How does a binder grip a surface that is greasy in some places and charged in others? This site on an AAA family ATPase from Alcanivorax mixes nonpolar side chains, acids, bases and exposed backbone across strands, loops and a helix. A binder has to cover the nonpolar parts while making up for the water it strips from the polar ones. Ours is a nanobody of 122 residues.

Target sequence: MAELYAFAGLPGVGKTTLAIALAQRTGATYLRVDAVEQGLRNTCGLAIHAEGYELAAYMATDCLKQGLSVICDSCNTVAASRVGWQQAADAAGAACINIEVICSDAEEHRRRVVARTSSLPGLIVPTWSAVQAREYETWSVPVIRIDTAGRPAQACSEELFANLGV

Starting nanobody: QVQLQESGGGLVQAGGSLRLSCAVSGSDFKVAPMGWYRQAPGKQREFVASILKSGAANYRDSVKGRFTISRDNAKNTVYLQMNSLKPEDTAVYYCNALIRFPSGGRRLGHYWGQGTQVTVSS

Here is the predicted structure of the unmutated complex.
């Protein structure tokens, strides 16, 4: 059965590293909302509001209907986006599994944010103050929480795989 | 057929303790993260605590230091030790587990128990 893996987490927590590791492990289609948004800016000159999430959700449903599992890599910090991923999975009759990535060591998190550069042409990475100001709603639905503080990426991905049974 | 069965709820005075348990029974399944959620009358269901297969635990801020989640992987059972109970902890407590079925006839997903009532009187 195809599954939608909806990642969530602030910039700099290690979310994208784990999402890519899961994609490589499972062969699931990897959709990064930042890449969709930047592509729309670069190609269409579009001022982006919700279009990145909306387009990615549309593509996710289409992949799921074809039997392809999907990984949705986005900050996903508010109920509106979380509901959107659930609805995309529901439209294909697929499970939606929420994965929250955190870094519980605030100084380690700060260092990661400050040191980041973007692999996406044209994408501006956020400042630490912007990350701290990001709206982040508590979870009202089940979520797998992986804490990357003080741990190498491989250990975190192995824990994720064990808890997804992949 | 998979079933989640909660137990250990009841009526207790403020400052008291309760221990909830939830066993996952059935055949042909693998259990991964397990957790506890609660719902008070007229409110939305809210997260209380969760635990990964490794024993790594997460808690709602309002219960940190008072509640302890643990699991016995051999029995597919999760426990919630609730100490220093307060009237605002009054709710139906639900067990949840992420379950994968190797045979593929049923979906990977979060499965819920029926709930057990916890009532904390002042």
């Amino acid at each position: 059965m195809a599954e939608l893996y909806a990642f969530a987490g602030l910039p700099g927590v290690g979310k994208t590293t784990l999402a890519i590791a899961l994609a490589q492990r499972t062969g699931a289609t990897y959709l990064r909302v930042d890449a969709v948004e930047q592509g729309l800016r670069n190609t269409c000159g579009l001022a982006i509001h919700a279009e990145g999430y909306e387009l990615a959700a549309y593509m996710a449903t289409d992949c799921l209907k074809q039997g392809l599992s999907v990984i949705c890599d986005s900050c996903n910090t508010v109920a509106a986006s979380r509901v959107g991923w659930q609805q995309a999975a529901d439209a294909a009759g697929a499970a939606c599994i929420n994965i929250e990535v955190i870094c519980s060591d605030a100084e380690e998190h700060r260092r990661r944010v400050v040191a980041r550069t973007s692999s996406l042409p044209g994408l501006i990475v956020p400042t630490w103050s912007a990350v701290q100001a990001r709206e982040y709603e508590t979870w009202s639905v089940p979520v797998i929480r992986i804490d990357t503080a003080g741990r190498p990426a491989q250990a975190c991905s192995e824990e994720l795989f064990a808890n997804l049974g992949v | 057929q998979v079933q989640l069965q909660e137990s250990g709820g009841g009526l207790v005075q403020a400052g008291g303790s309760l221990r909830l348990s939830c066993a996952v029974s059935g055949s042909d399944f693998k259990v991964a993260p397990m957790g506890w959620y609660r719902q008070a009358p007229g409110k939305q269901r809210e997260f209380v605590a969760s635990i990964l297969k490794s024993g790594a635990a997460n808690y709602r801020d309002s219960v940190k230091g008072r509640f302890t989640i643990s699991r016995d992987n051999a029995k597919n059972t999760v426990y919630l030790q609730m100490n220093s109970l307060k009237p605002e902890d009054t709710a139906v407590y639900y067990c949840n587990a992420l379950i994968r079925f190797p045979s593929g006839g049923r979906r990977l997903g979060h499965y819920w128990g029926q709930g057990t009532q916890v009532t904390v009187s002042s």

Every structure and every shift in binding here is a computed prediction, unchecked by measurement. Residues are numbered sequentially along each chain, not by an antibody scheme. Edited residues are always the binder's, and those they touch are the target's. Each mutant is built on the best design so far and compared with it.

## Mutant 1: positions 33 and 110

We start with leucine in place of Pro33, which rests on Ile144 and Asn163 from CDR1, and tyrosine in place of His110, which rests on Pro142 from CDR3. What does this do to predicted affinity?

Result: It lowers it. Tyr110 adds Ile97, but Leu33 loses Asn163, and the binder's Arg100 loses its salt bridge to the target's Glu3. Either edit could be responsible.

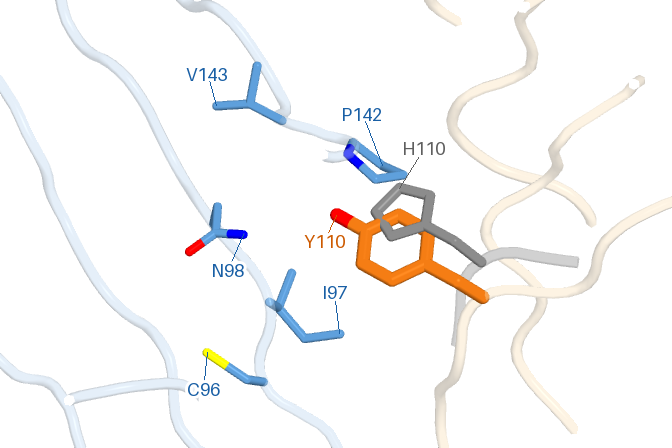
Tyrosine in place of His110 near the target's Ile97 and Pro142, with the old side chain gray, the new one orange and target residues blue. Each close-up shows one of several predicted models, with close polar atoms joined by dashes; the text counts only contacts that most of the models share.

## Mutant 2: positions 53, 104 and 110

Next come glutamine in place of Lys53 in CDR2, arginine in place of Gly104 in CDR3, and leucine in place of His110. Lys53's backbone hydrogen-bonds to Asn163, Gly104 has no lasting partner, and His110 touches Pro142. Is this bad news for binding?

Result: Yes, the predicted loss is large. Both old contacts survive and Arg104 grazes Met1, so the contacts offer no explanation.

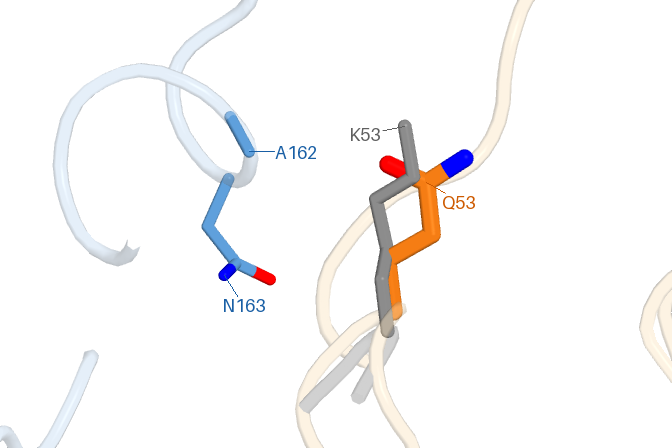
Glutamine in place of Lys53, with the target's Ala162 and Asn163.

## Mutant 3: position 58

This mutant has tyrosine in place of Asn58, a CDR2 residue lying against Arg145. True or false: it binds less well?

Result: False; it is predicted to bind better. Tyr58 stays against Arg145, and the binder's Arg107 picks up the target's Ala94. An aromatic ring probably offers arginine a broader face than a small amide does. The edit is kept.

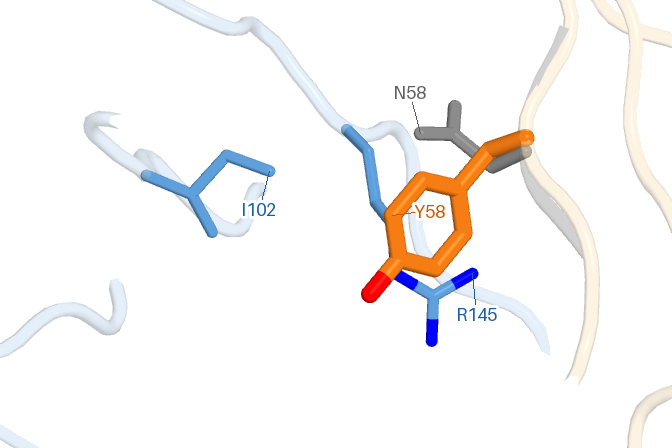
Tyrosine in place of Asn58, with the target's Ile102 and Arg145.

## Mutant 4: positions 100 and 108

In CDR3 we try aspartate in place of Arg100 and isoleucine in place of Leu108. Arg100 pairs with Glu3 and bonds to the Leu164 backbone, while Leu108 touches Glu3 and Ile97. Where does this land against the best design so far?

Result: Far below it, with no reliable bound arrangement predicted. An acid facing Glu3 would turn attraction into repulsion, though the isoleucine may also contribute.

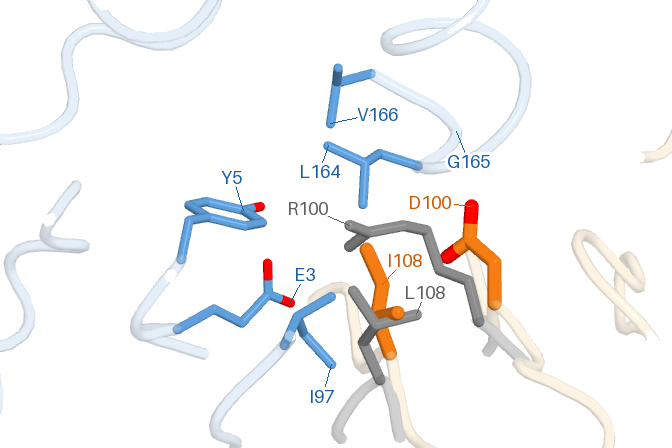
Aspartate in place of Arg100 and isoleucine in place of Leu108, laid onto the earlier design's pose near the target's Glu3, Ile97 and Leu164.

## Mutant 5: position 33

Now leucine goes in place of Pro33 alone, beside Ile144 and Asn163. Is this mutant predicted to bind more strongly?

Result: No, it appears to bind much more weakly. Leu33 keeps only Ile144, and the binder's Arg107 slips off the target's Ala94 and Ala95. Leucine may be too bulky here to let the nanobody seat as before.

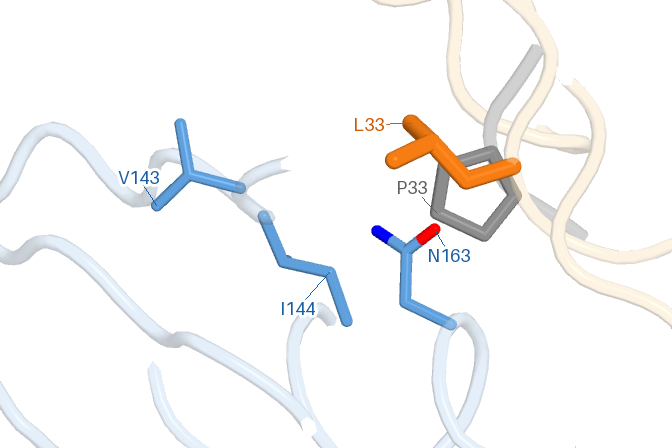
Leucine in place of Pro33, with the target's Ile144 and Asn163.

## Mutant 6: positions 52, 58 and 98

Here we have glutamate in place of Leu52, tryptophan in place of Tyr58 and methionine in place of Leu98. Leu52 in CDR2 covers Glu159 and Asn163, Tyr58 touches Arg145, and Leu98 in CDR3 touches Ile144. True or false: binding changes very little?

Result: False; predicted binding deteriorates sharply, and no convincing complex forms. Glutamate beside the target's Glu159 is a plausible culprit, but the edits cannot be separated.

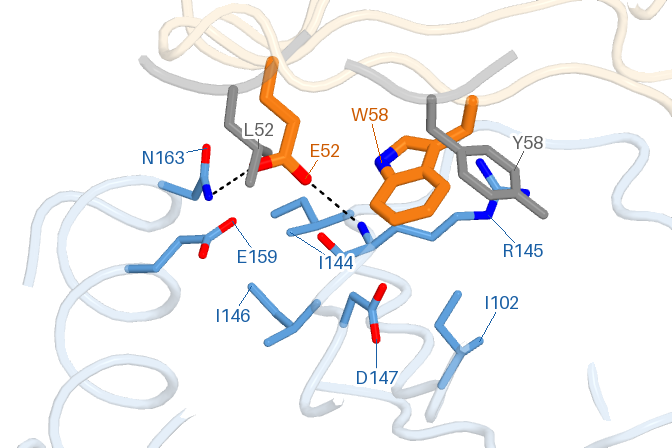
Glutamate in place of Leu52 and tryptophan in place of Tyr58, with the target's Arg145, Glu159 and Asn163.

## Mutant 7: position 52

What does phenylalanine in place of Leu52, against the helix bearing Glu159 and Asn163, do to affinity?

Result: It lowers the prediction greatly, leaving no trustworthy pose. Both side chains are nonpolar, so shape probably matters: the rigid ring may not fit where leucine does.

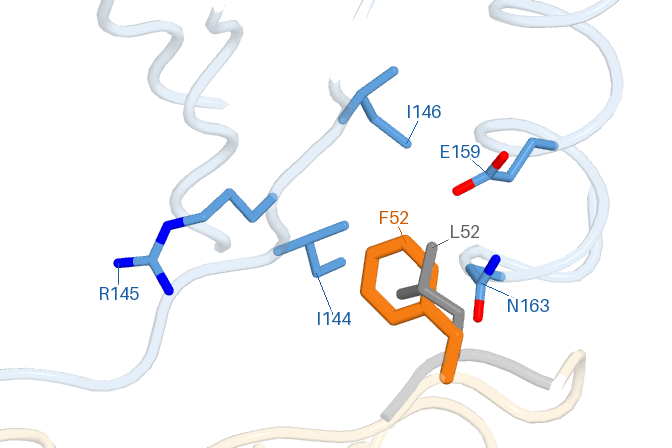
Phenylalanine in place of Leu52, with the target's Ile144, Glu159 and Asn163.

## Mutant 8: position 32

Is leucine in place of Ala32, a CDR1 residue touching Asn163, bad news for binding?

Result: No, it is predicted to be neither good nor bad. Leu32 also reaches Leu164 and Gly165, but that extra contact apparently buys little. Alanine stays.

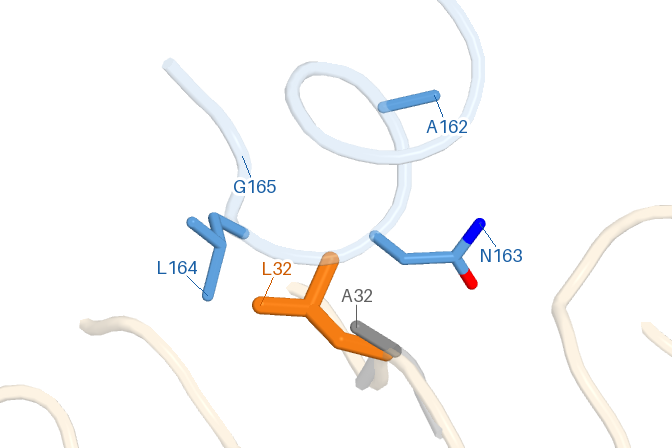
Leucine in place of Ala32, with the target's Asn163, Leu164 and Gly165.

## Mutant 9: position 106

Arg106 in CDR3 only brushes Met1. True or false: with leucine in place of Arg106, the nanobody no longer binds as well?

Result: True, it is expected to bind less well. Leu106 merely grazes Glu3, and such faint contacts do not account for the drop.

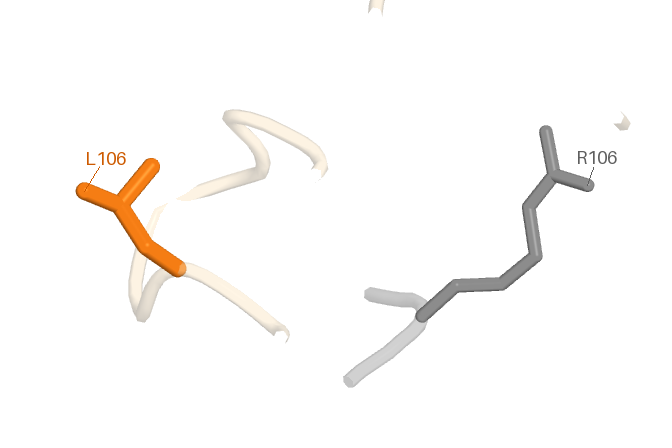
Leucine in place of Arg106, with the old binder laid onto the new pose and no target residue near enough to draw.

## Mutant 10: positions 30 and 56

We put tyrosine in place of Lys30, a CDR1 residue without a lasting partner, and arginine in place of Ala56, which skims Glu159 from CDR2. Where does this mutant land?

Result: Above the best design so far in predicted binding. Tyr30 hydrogen-bonds to the Ala162 backbone and lies on Gly165. Arg56 forms a salt bridge with Glu159, while also pressing against the like-charged Arg151. The new contacts seem to outweigh any repulsion, though neither edit can claim the gain alone. Both carry forward.

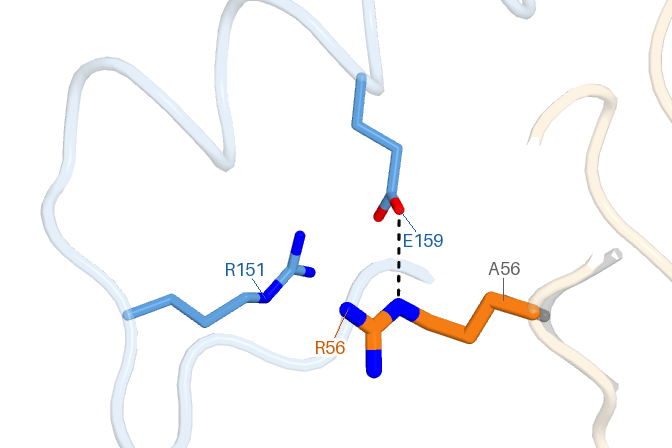
Arginine in place of Ala56, with the target's Arg151 and Glu159.

## Mutant 11: positions 33 and 110

On this new background we repeat leucine in place of Pro33, beside Ile144 and Asn163, and tyrosine in place of His110, beside Pro142. Is stronger binding predicted?

Result: No, it appears far weaker. Tyr110 again reaches Ile97, but Leu33 loses Asn163 and the binder's Arg107 leaves the target's Ala94 and Ala95. These losses match mutant 5, which points toward the leucine.

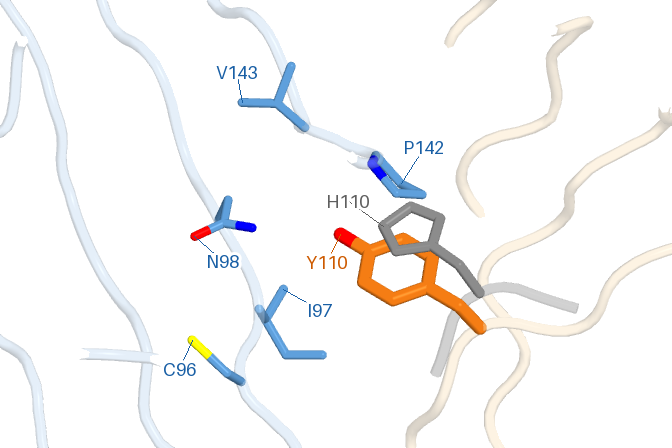
Tyrosine in place of His110, with the target's Ile97 and Pro142.

## Mutant 12: positions 32, 106 and 110

This one combines glycine in place of Ala32, proline in place of Arg106 and tyrosine in place of His110. Ala32 touches Asn163, Arg106 now has no regular partner, and His110 touches Pro142. True or false: little changes?

Result: False; predicted binding improves. Gly32 hardly meets Asn163, Pro106 makes no lasting contact, and Tyr110 stays on Pro142. The gains lie elsewhere: the binder's Tyr30, Lys53 and Ser54 add contacts with the target's Ala162, Asn163 and Glu159, respectively. Perhaps the loops settle closer to the helix, but no single edit can be credited. All three are kept.

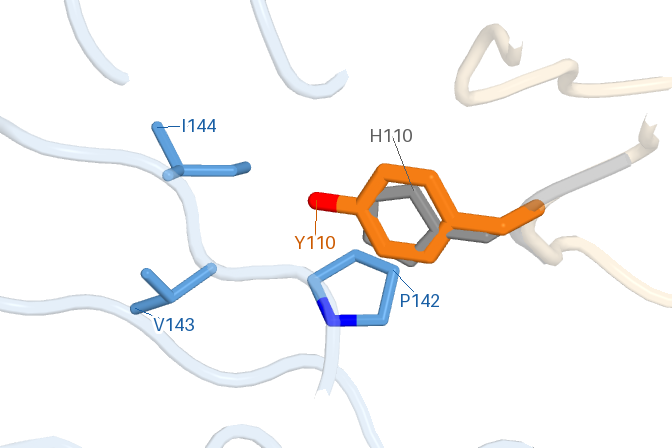
Tyrosine in place of His110, with the target's Pro142, Val143 and Ile144.

## Mutant 13: position 33

What does asparagine in place of Pro33, against Ile144 and Asn163, do to affinity?

Result: It leaves the prediction about unchanged. Asn33 keeps Ile144 and hydrogen-bonds to the Val143 backbone and, through its own backbone, to Asn163. The binder's Lys53 loses some contact with Asn163. Unlike leucine, asparagine holds both original partners, which may explain why it is tolerated. Proline stays.

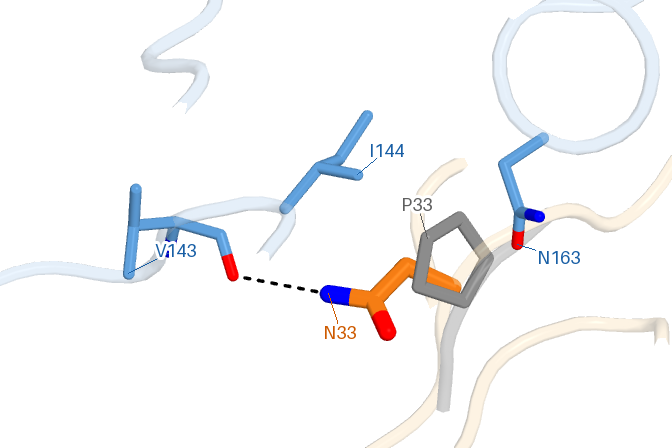
Asparagine in place of Pro33, with the target's Val143, Ile144 and Asn163.

## Mutant 14: positions 98, 107 and 110

CDR3 receives proline in place of Leu98, lysine in place of Arg107 and glutamine in place of Tyr110. Leu98 covers Ile97 and Ile144, and Tyr110 covers Pro142. Arg107 touches Met1, Ala94 and Ala95 and bonds to the Gly93 backbone. Is this bad news?

Result: Yes, predicted binding is far worse, with no dependable pose. Proline could distort the loop's base, and lysine and glutamine offer less flat surface, but their separate effects are unknown.

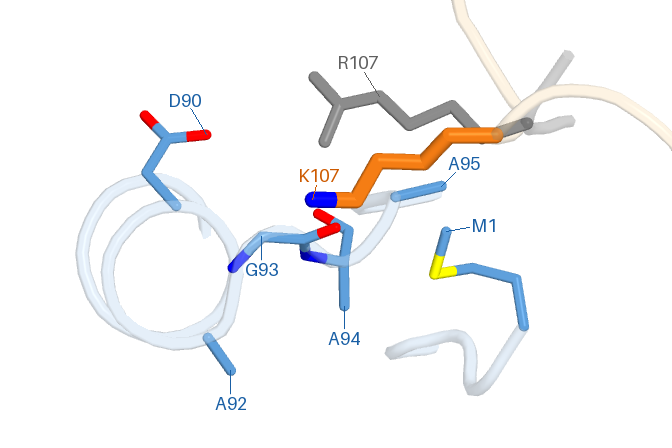
Lysine in place of Arg107, laid onto the earlier design's pose near the target's Met1, Gly93, Ala94 and Ala95.

## Mutant 15: positions 56 and 100

We try asparagine in place of Arg56, which meets Glu159 and Arg151, and lysine in place of Arg100, which now engages Glu3, Tyr5, Leu164 and Gly165. True or false: the nanobody binds less well?

Result: True, according to the prediction. Asn56 hydrogen-bonds to Glu159, and Lys100 holds only Gly165. Both salt bridges are gone, the likely cause. Lysine keeps the charge but apparently cannot reproduce arginine's spread of hydrogen bonds.

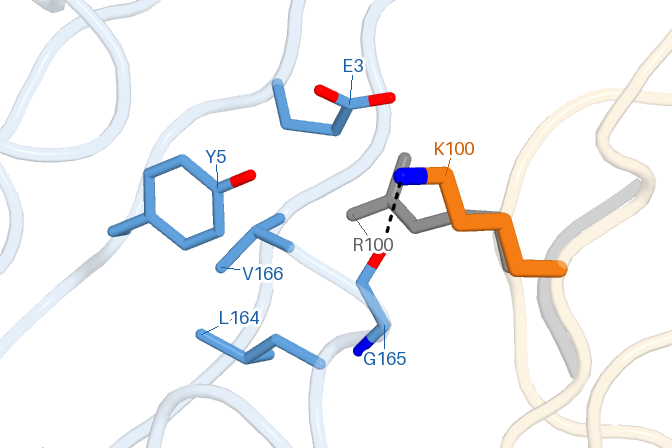
Lysine in place of Arg100, with the target's Glu3, Tyr5, Leu164 and Gly165.

## Mutant 16: positions 32 and 108

Here tyrosine goes in place of Gly32, which grazes Asn163, and valine in place of Leu108, which touches Glu3 and Ile97. Where does this mutant land?

Result: Far below the best design so far in predicted binding. Tyr32 lies on Asn163 and Gly165, but the helix contacts gained in mutant 12 vanish, and Val108 misses Ile97. The ring may prop the loops away, valine may be too short, or both.

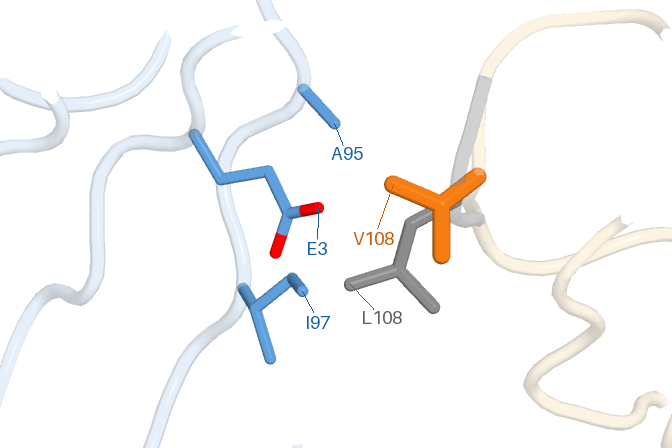
Valine in place of Leu108, with the target's Glu3, Ala95 and Ile97.

## What this target wants

The overall best is mutant 12, predicted to bind far better than the start, with a confidently modelled interface. It carries the new residues Tyr30, Gly32, Arg56, Tyr58, Pro106 and Tyr110.

Final nanobody: QVQLQESGGGLVQAGGSLRLSCAVSGSDFYVGPMGWYRQAPGKQREFVASILKSGRAYYRDSVKGRFTISRDNAKNTVYLQMNSLKPEDTAVYYCNALIRFPSGGPRLGYYWGQGTQVTVSS

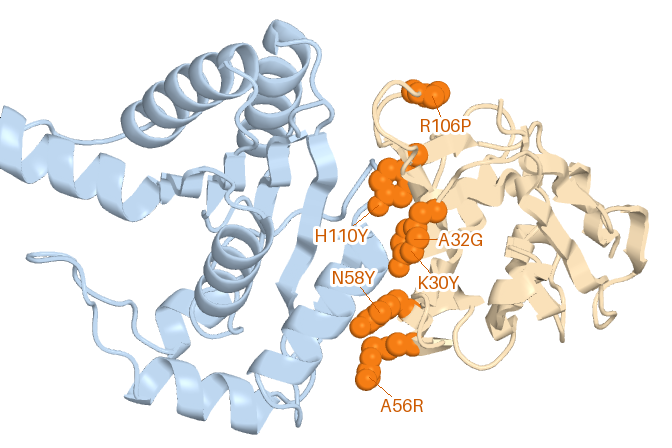
The final complex, with the target pale blue, the binder pale orange and side chains that differ from the start as orange spheres.

Along the target's helix, the predictions favor leucine at binder position 52, with Ser54 and Arg56 engaging Glu159 and Tyr30 reaching Ala162. Position 33 suits proline or asparagine. Position 32 accepts leucine, though the best design has glycine. An aromatic tyrosine at 58, against the target's Arg145, is the one gain traced to a single edit.

The target's Ile97, Pro142 and Ile144 take nonpolar cover from the binder's Leu98, Leu108, Tyr110 and framework Trp112. The binder's Arg100 and Arg107 tie down the target's Glu3 and exposed backbone. Evidence for these positions comes from modelled contacts and combined edits, so it is less direct.

The predictions argue most clearly against leucine at 33 or 106 and phenylalanine at 52. More tentatively, they discourage acids facing Glu3 or Glu159, trading away the arginines at 56, 100 and 107, and pairing a bulky ring at 32 with a shorter side chain at 108.